# Side-chain chemistry at a minibinder interface with a DUF2849 protein

A binder at this site has to cover aromatic side chains while accommodating the lysines, arginines and acidic residues around them, so it must exclude water in some places without stranding charges in others. The target is a DUF2849 domain-containing protein from a Caulobacteraceae bacterium, possibly a single domain of it, and the binder is a 70-residue minibinder. All structures and effects described here are model predictions, untested by experiment.

Target sequence: MISKNLQDKAWYDVSIIGLRVVEWGQNATKALEVAVRFADNSQGSVTLYLSPKAKANTRKRLEALGCTSADLTGGDWLRRLNARLADTEAAAVAEATEKYGVRLSGVFPRGGGGAREVEAGPSPFADMDGEDIPF

Starting binder: GPEFYGGLSEDKGNFLMTANRLLQRYSKRLRRKGVSRPAFLRKATELYDKYGTAKAATAALRRFIAEVLQ

This is the structural model for those sequences.
Amino acid sequence: MISKNLQDKAWYDVSIIGLRVVEWGQNATKALEVAVRFADNSQGSVTLYLSPKAKANTRKRLEALGCTSADLTGGDWLRRLNARLADTEAAAVAEATEKYGVRLSGVFPRGGGGAREVEAGPSPFADMDGEDIPF
Amino acid sequence: GPEFYGGLSEDKGNFLMTANRLLQRYSKRLRRKGVSRPAFLRKATELYDKYGTAKAATAALRRFIAEVLQ
């Protein structure tokens, strides 16, 4: 899958490459495979399940990443989902498994490092009529 | 417990979404106190594994934030 040595409970900055529908096992359980790229250009994936029991949780995760309800409905939903999420920044978490080593277990919005949008408020420059702006 | 194919439990996933929202709110101040984004999120993951529910882990994470930022 990836050449990167993942550590349990570690978080990695990633970019989303794309998403595809896959099927697992004899029951052909549907899942979204979210392909991601690490900072060192190696690749990995996160699986989000689409079973009846898991679909609501998977939708919540996709909406947190920036998808809308409109992106997820209709016959072109996968194309629209890829258009929304490809090349977006995200954070992935790794988790140790009993049988398969350490795998990426989730993908989440990359928060905390950037600006927050706030109301503009009055101009901070109003008291500087005709002056050079400080800063 | 999560399956080998990478699914987070709903409860843990909900907690980690909450942790990411708290990080978004406090990241600048946490960073000024020496707590990076990866360190904060690793701490959050460890707290979930310690307390076992989103409710208890969230309370613990909020206490951690308060302790760091005081």

At the start, a binder loop and the first helix lie against target Phe108 and the helix carrying target Lys60 and Arg61. The binder's second helix runs along target Lys9, Trp11 and Asp13. Each round makes one edit to the best design so far and is compared with that design. An edit is carried forward only if predicted affinity is higher.

## The loop and the second helix

Round 1 makes the edit Leu8→Phe in the binder loop, where leucine rests against target Ser105, Gly106 and Phe108. Predicted affinity is much lower. The variant cannot be placed reliably on the target, so its contacts are unknown, but a rigid ring may fit poorly in a space that suits leucine.

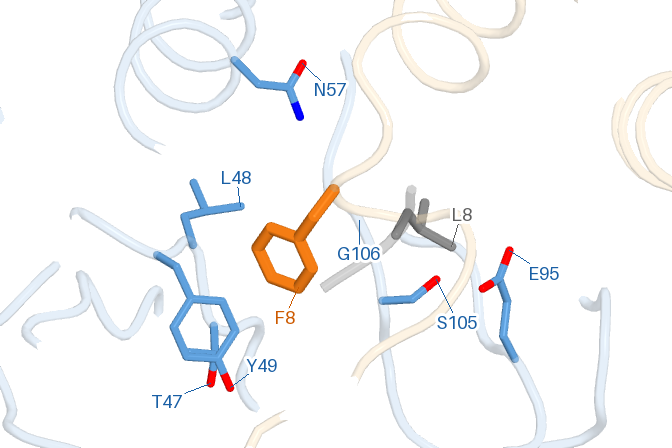
Binder edit Leu8→Phe, with the old side chain in gray, the new one in orange and target residues, including Tyr49, Ser105 and Gly106, in blue. The close-ups each come from a single predicted structure, whose polar contacts are dashed; the description keeps to bonds found in a majority of the models.

In the binder's second helix, Leu41 lies against target Trp11 and also forms a backbone hydrogen bond with it. Round 2 tries Leu41→Phe, which is expected to reduce affinity sharply. No dependable binding arrangement emerges. Leucine's shape may be what allows close packing and the hydrogen bond to coexist.

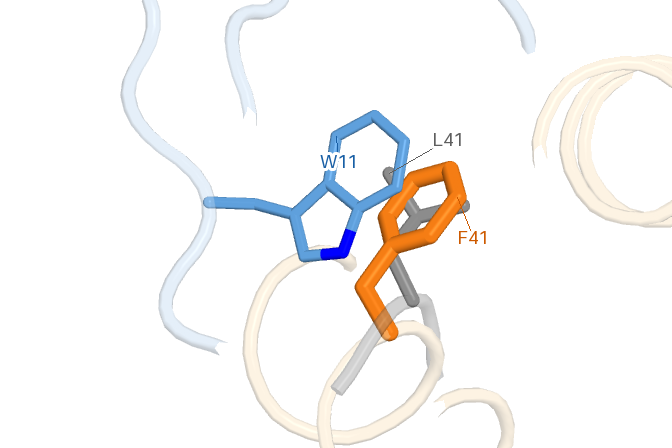
Binder edit Leu41→Phe beside target Trp11, with the variant superimposed on the earlier design's pose.

Round 3 reverses a charge on the same helix with Arg37→Glu. The arginine forms a salt bridge with target Asp13 and leans on target Arg110, despite their shared positive charge. Predicted affinity is far lower. Glutamate only grazes target Gly112, and it probably turns the attraction to Asp13 into repulsion.

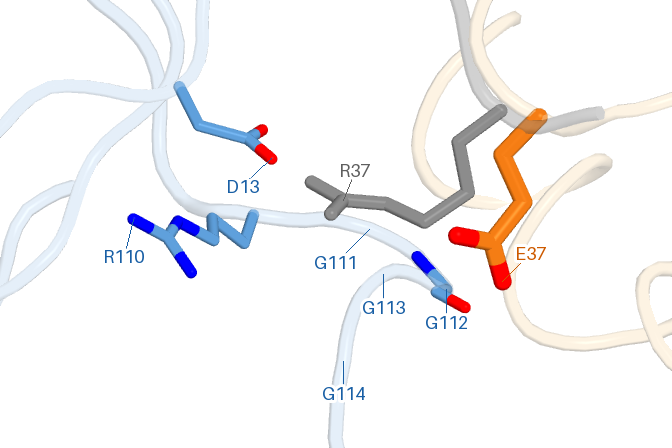
Binder edit Arg37→Glu near target Asp13, Arg110 and Gly111 through Gly114.

Arg37→Leu, in round 4, puts a nonpolar side chain in place of that same partner of target Asp13 and Arg110. This edit is expected to reduce affinity greatly. Leucine settles against target Gly112 instead, which suggests that losing arginine's contacts is costly even when no negative charge is introduced.

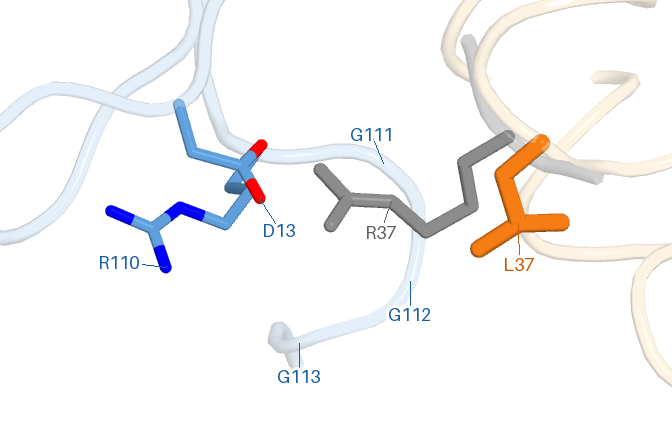
Binder edit Arg37→Leu with target Asp13, Arg110 and Gly112.

## The first helix and the loop before it

Round 5 introduces Gln24→Met in the binder's first helix, where glutamine makes only glancing contact with target Arg116. Predicted affinity is lower. Methionine finds no lasting partner on the target. A polar residue may suit this peripheral position better, although the contacts explain little.

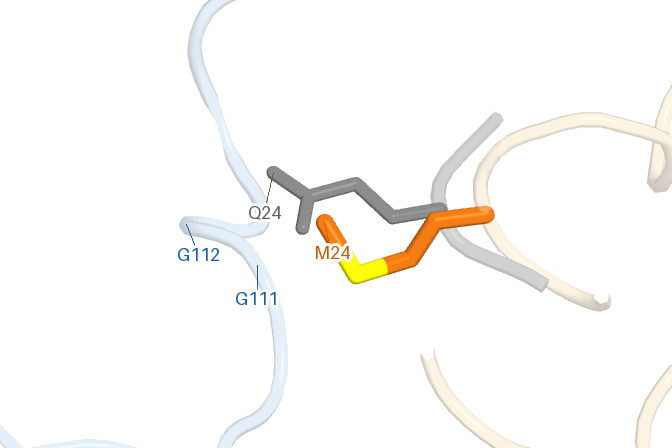
Binder edit Gln24→Met with target Gly111 and Gly112.

Binder Thr18, on the same helix, has no persistent contact with the target. With Thr18→Arg in round 6, predicted affinity is higher, and the edit is carried forward. Arginine has no stable partner either, so direct contacts do not account for the gain. Its greater tendency to form a helix, or longer-range electrostatics, could contribute.

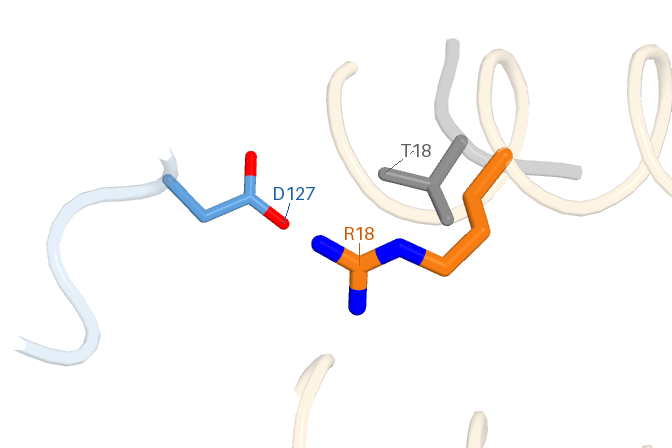
Binder edit Thr18→Arg with target Asp127.

Round 7 returns to the loop with Leu8→Asn, replacing the side chain that covers target Ser105, Gly106 and Phe108. The edit is expected to reduce affinity substantially, and the binder's placement becomes uncertain. Asparagine is roughly leucine's shape but polar, so this position appears to need a nonpolar surface.

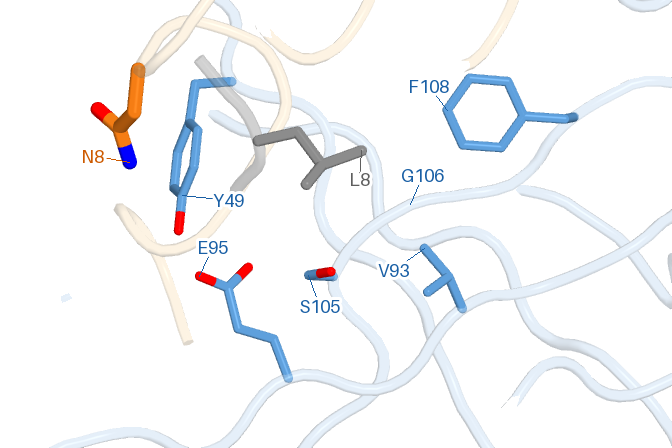
Binder edit Leu8→Asn, overlaid on the earlier design's pose, among target Ser105, Gly106 and Phe108.

In round 8, Met17→Ile alters a first-helix residue that touches target Ala64, Phe108 and Pro109. Predicted affinity is essentially unchanged, and methionine stays. Isoleucine keeps Ala64 and Phe108 but gives up Pro109, while binder Asn14 loses its hydrogen bond to target Lys60. The retained nonpolar packing may be the part that matters most.

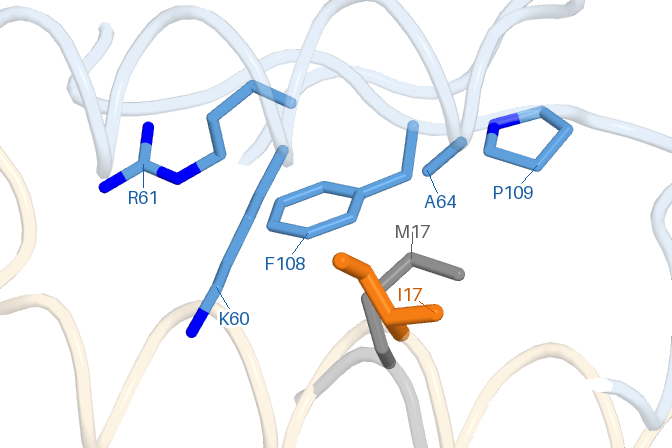
Binder edit Met17→Ile with target Lys60, Ala64, Phe108 and Pro109.

Round 9 tests Leu8→Val, shortening the loop side chain that meets target Ser105, Gly106 and Phe108. Predicted affinity is lower. Valine still touches Ser105 and makes backbone hydrogen bonds with it and with target Asn57, but no longer packs against Gly106 or Phe108. The new bonds apparently cannot make up for leucine's longer reach.

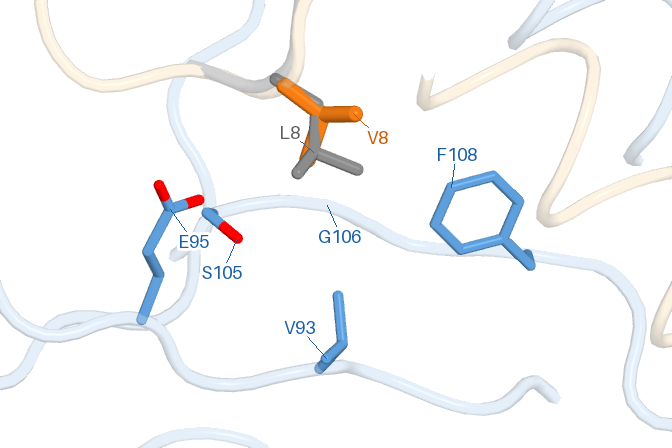
Binder edit Leu8→Val beside target Ser105, Gly106 and Phe108.

## Around the target's aromatic residues

Leu41→Val, in round 10, shortens the binder residue that meets target Trp11 through packing and a backbone hydrogen bond. The edit is expected to reduce affinity by a large margin. The modelled complex is too uncertain to assign contacts. Taken with the phenylalanine result, this implies that nonpolar character alone is insufficient and that shape matters.

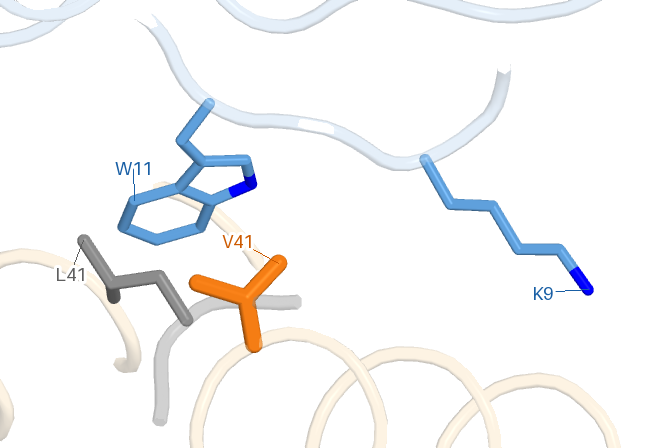
Binder edit Leu41→Val with target Lys9 and Trp11.

Round 11 makes the edit Gly13→Phe in the first helix, where glycine only brushes target Arg61 and Phe108. It is expected to enhance affinity and joins Arg18 in the best design so far. The ring lies against target Lys60, Arg61 and Phe108, probably filling vacant space between an aromatic neighbour and the hydrocarbon stems of two basic side chains. Binder Leu8 also gains a backbone hydrogen bond to Arg61, while binder Asn14 loses its bond to that residue and binder Glu10 loses its packing against target Asn57.

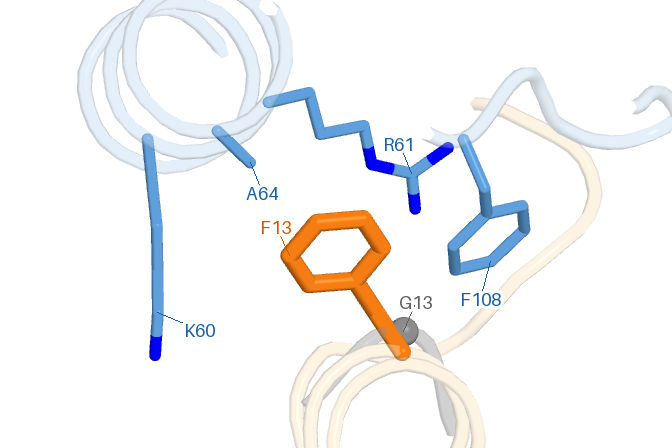
Binder edit Gly13→Phe among target Lys60, Arg61, Ala64 and Phe108.

Near the binder's N terminus, the loop residue Glu3 has no regular partner on the target. Glu3→Pro in round 12 leaves predicted affinity about the same and is not kept. Proline is equally unengaged, suggesting that neither charge nor backbone freedom matters much here.

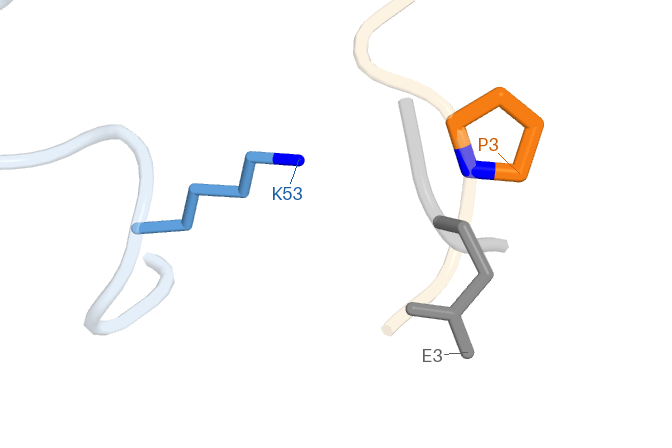
Binder edit Glu3→Pro with target Lys53.

Round 13 applies Tyr5→Ala to a loop residue whose ring rests on target Tyr49. Predicted affinity hardly moves, and tyrosine is retained. Alanine makes only faint contact with target Tyr49 and Tyr100, so the aromatic pairing seems to contribute little overall.

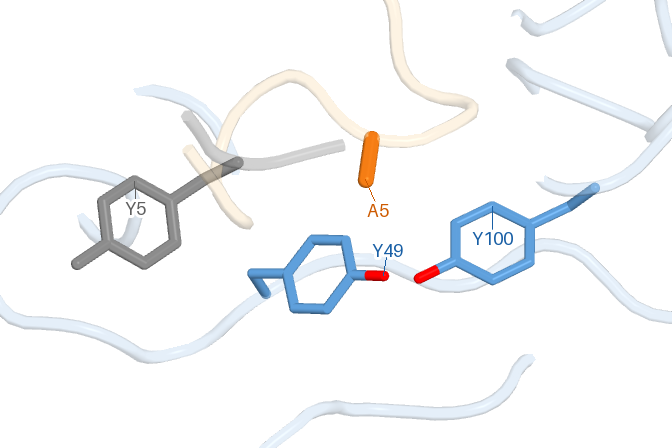
Binder edit Tyr5→Ala near target Tyr49 and Tyr100, with the old binder superimposed on the new pose.

Round 14 repeats Leu41→Val, now in a binder carrying Phe13, where leucine still has its packing and backbone hydrogen bond with target Trp11. Predicted affinity is again far lower, with no trustworthy placement of the binder. The added packing on the first helix does not appear to relax the requirement at position 41.

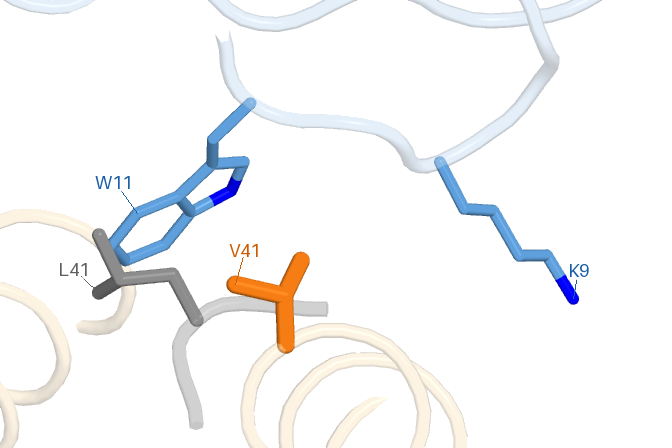
Binder edit Leu41→Val beside target Lys9 and Trp11.

Binder Leu16 spans target Trp11 and Phe108 from the first helix. Leu16→Val, in round 15, is expected to reduce affinity severely. Valine still touches both rings, although binder Leu8 loses its packing against target Ser105. These modest changes do not fully explain so large a loss. A shorter, β-branched residue may pack less snugly and support the helix less well.

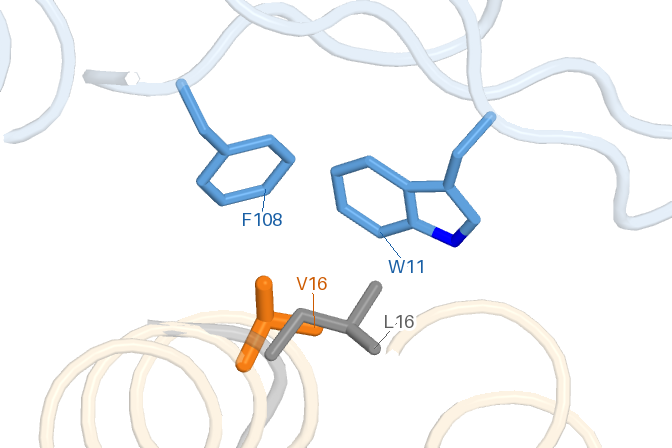
Binder edit Leu16→Val with target Trp11 and Phe108.

## Along the target from Asp8 to Asp13

Round 16 revisits Arg37→Glu in the best design so far, where arginine still pairs with target Asp13 and lies alongside target Arg110. Predicted affinity is much lower. Glutamate holds no consistent contact, and the binder shifts on the target. An acid might seem a natural match for Arg110, but no such pair forms, and Asp13 appears to set the charge preference.

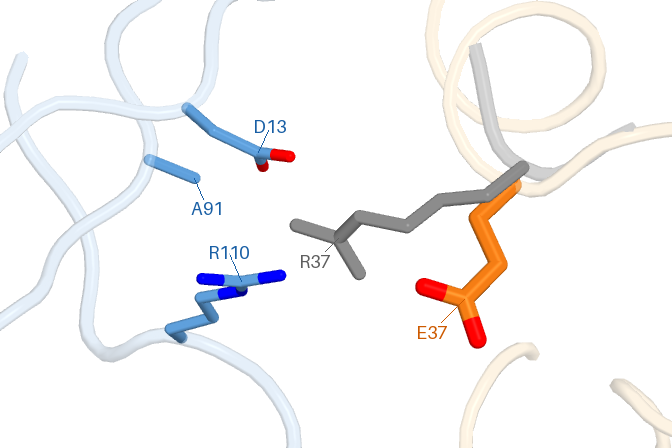
Binder edit Arg37→Glu with target Asp13, Ala91 and Arg110.

In round 17, Arg37→Ser exchanges that same partner of target Asp13 and Arg110 for a small polar residue. The edit is expected to reduce affinity. Serine does not engage the target in any sustained way, and the binder again moves. Every replacement tried here removes the salt bridge, making its loss the likeliest common cause.

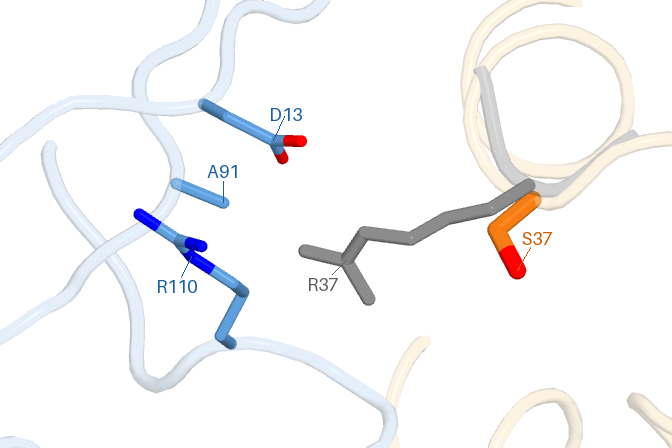
Binder edit Arg37→Ser with target Asp13, Ala91 and Arg110.

Round 18 makes the edit Pro38→Leu at the neighbouring binder position, where proline only skims target Trp11. Predicted affinity is higher, and the edit is carried forward. Leucine packs against both Trp11 and target Asp13, although binder Arg42 loses its packing against target Lys9. Fuller coverage of the tryptophan is a plausible reason, and removing proline may also favor the helix.

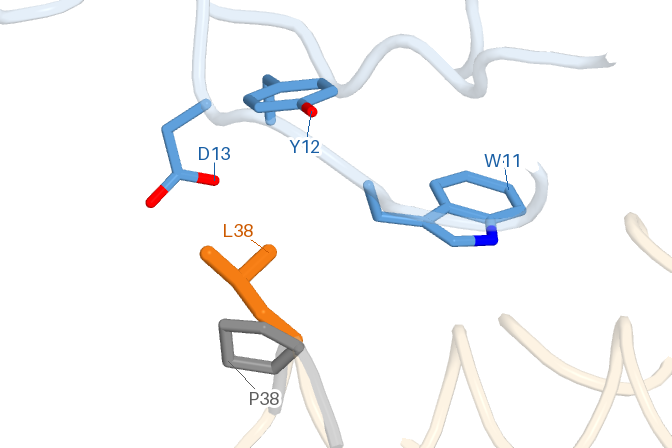
Binder edit Pro38→Leu beside target Trp11, Tyr12 and Asp13.

Arg42→Gln, in round 19, changes a second-helix residue that hydrogen bonds to the backbone of target Asp8 and touches target Ala10. Predicted affinity is similar, so arginine remains. Glutamine lies against target Lys9 instead, suggesting that arginine's contacts are either minor or replaceable.

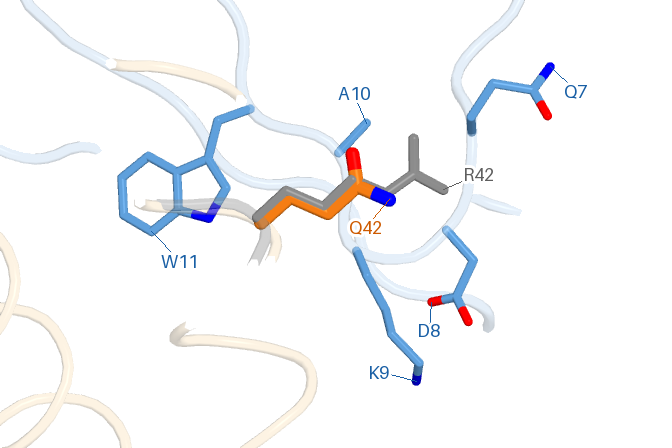
Binder edit Arg42→Gln with target Asp8, Lys9 and Ala10.

## The interface as a whole

The best design overall combines Thr18→Arg, Gly13→Phe and Pro38→Leu. Its predicted affinity is much higher than that of the starting binder, and its interface is modelled with confidence.

Final binder: GPEFYGGLSEDKFNFLMRANRLLQRYSKRLRRKGVSRLAFLRKATELYDKYGTAKAATAALRRFIAEVLQ

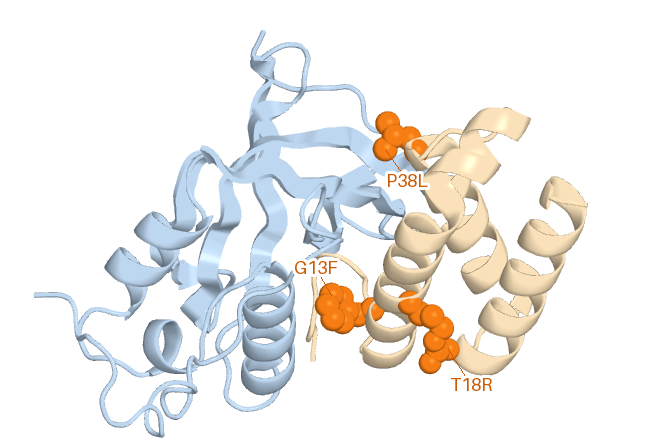
The whole final complex, with the target in pale blue, the binder in pale orange and the side chains that differ from the start as orange spheres.

The predictions favor a nonpolar surface fitted around target Trp11 and Phe108, carried by leucines at binder positions 8, 16 and 41. They also favor larger nonpolar side chains where contact begins as marginal: phenylalanine at 13, against target Lys60, Arg61 and Phe108, and leucine at 38, against target Trp11 and Asp13. Binder position 37 prefers arginine, paired with Asp13, even with target Arg110 close by. Arginine is also favored at binder position 18, for reasons the contacts do not reveal.

Binder position 17 accepts methionine or isoleucine, and positions 3, 5 and 42 each tolerate the one replacement tried. The predictions argue against valine at any of positions 8, 16 and 41, phenylalanine at 8 or 41, asparagine at 8, methionine at 24, and giving up the salt bridge at 37.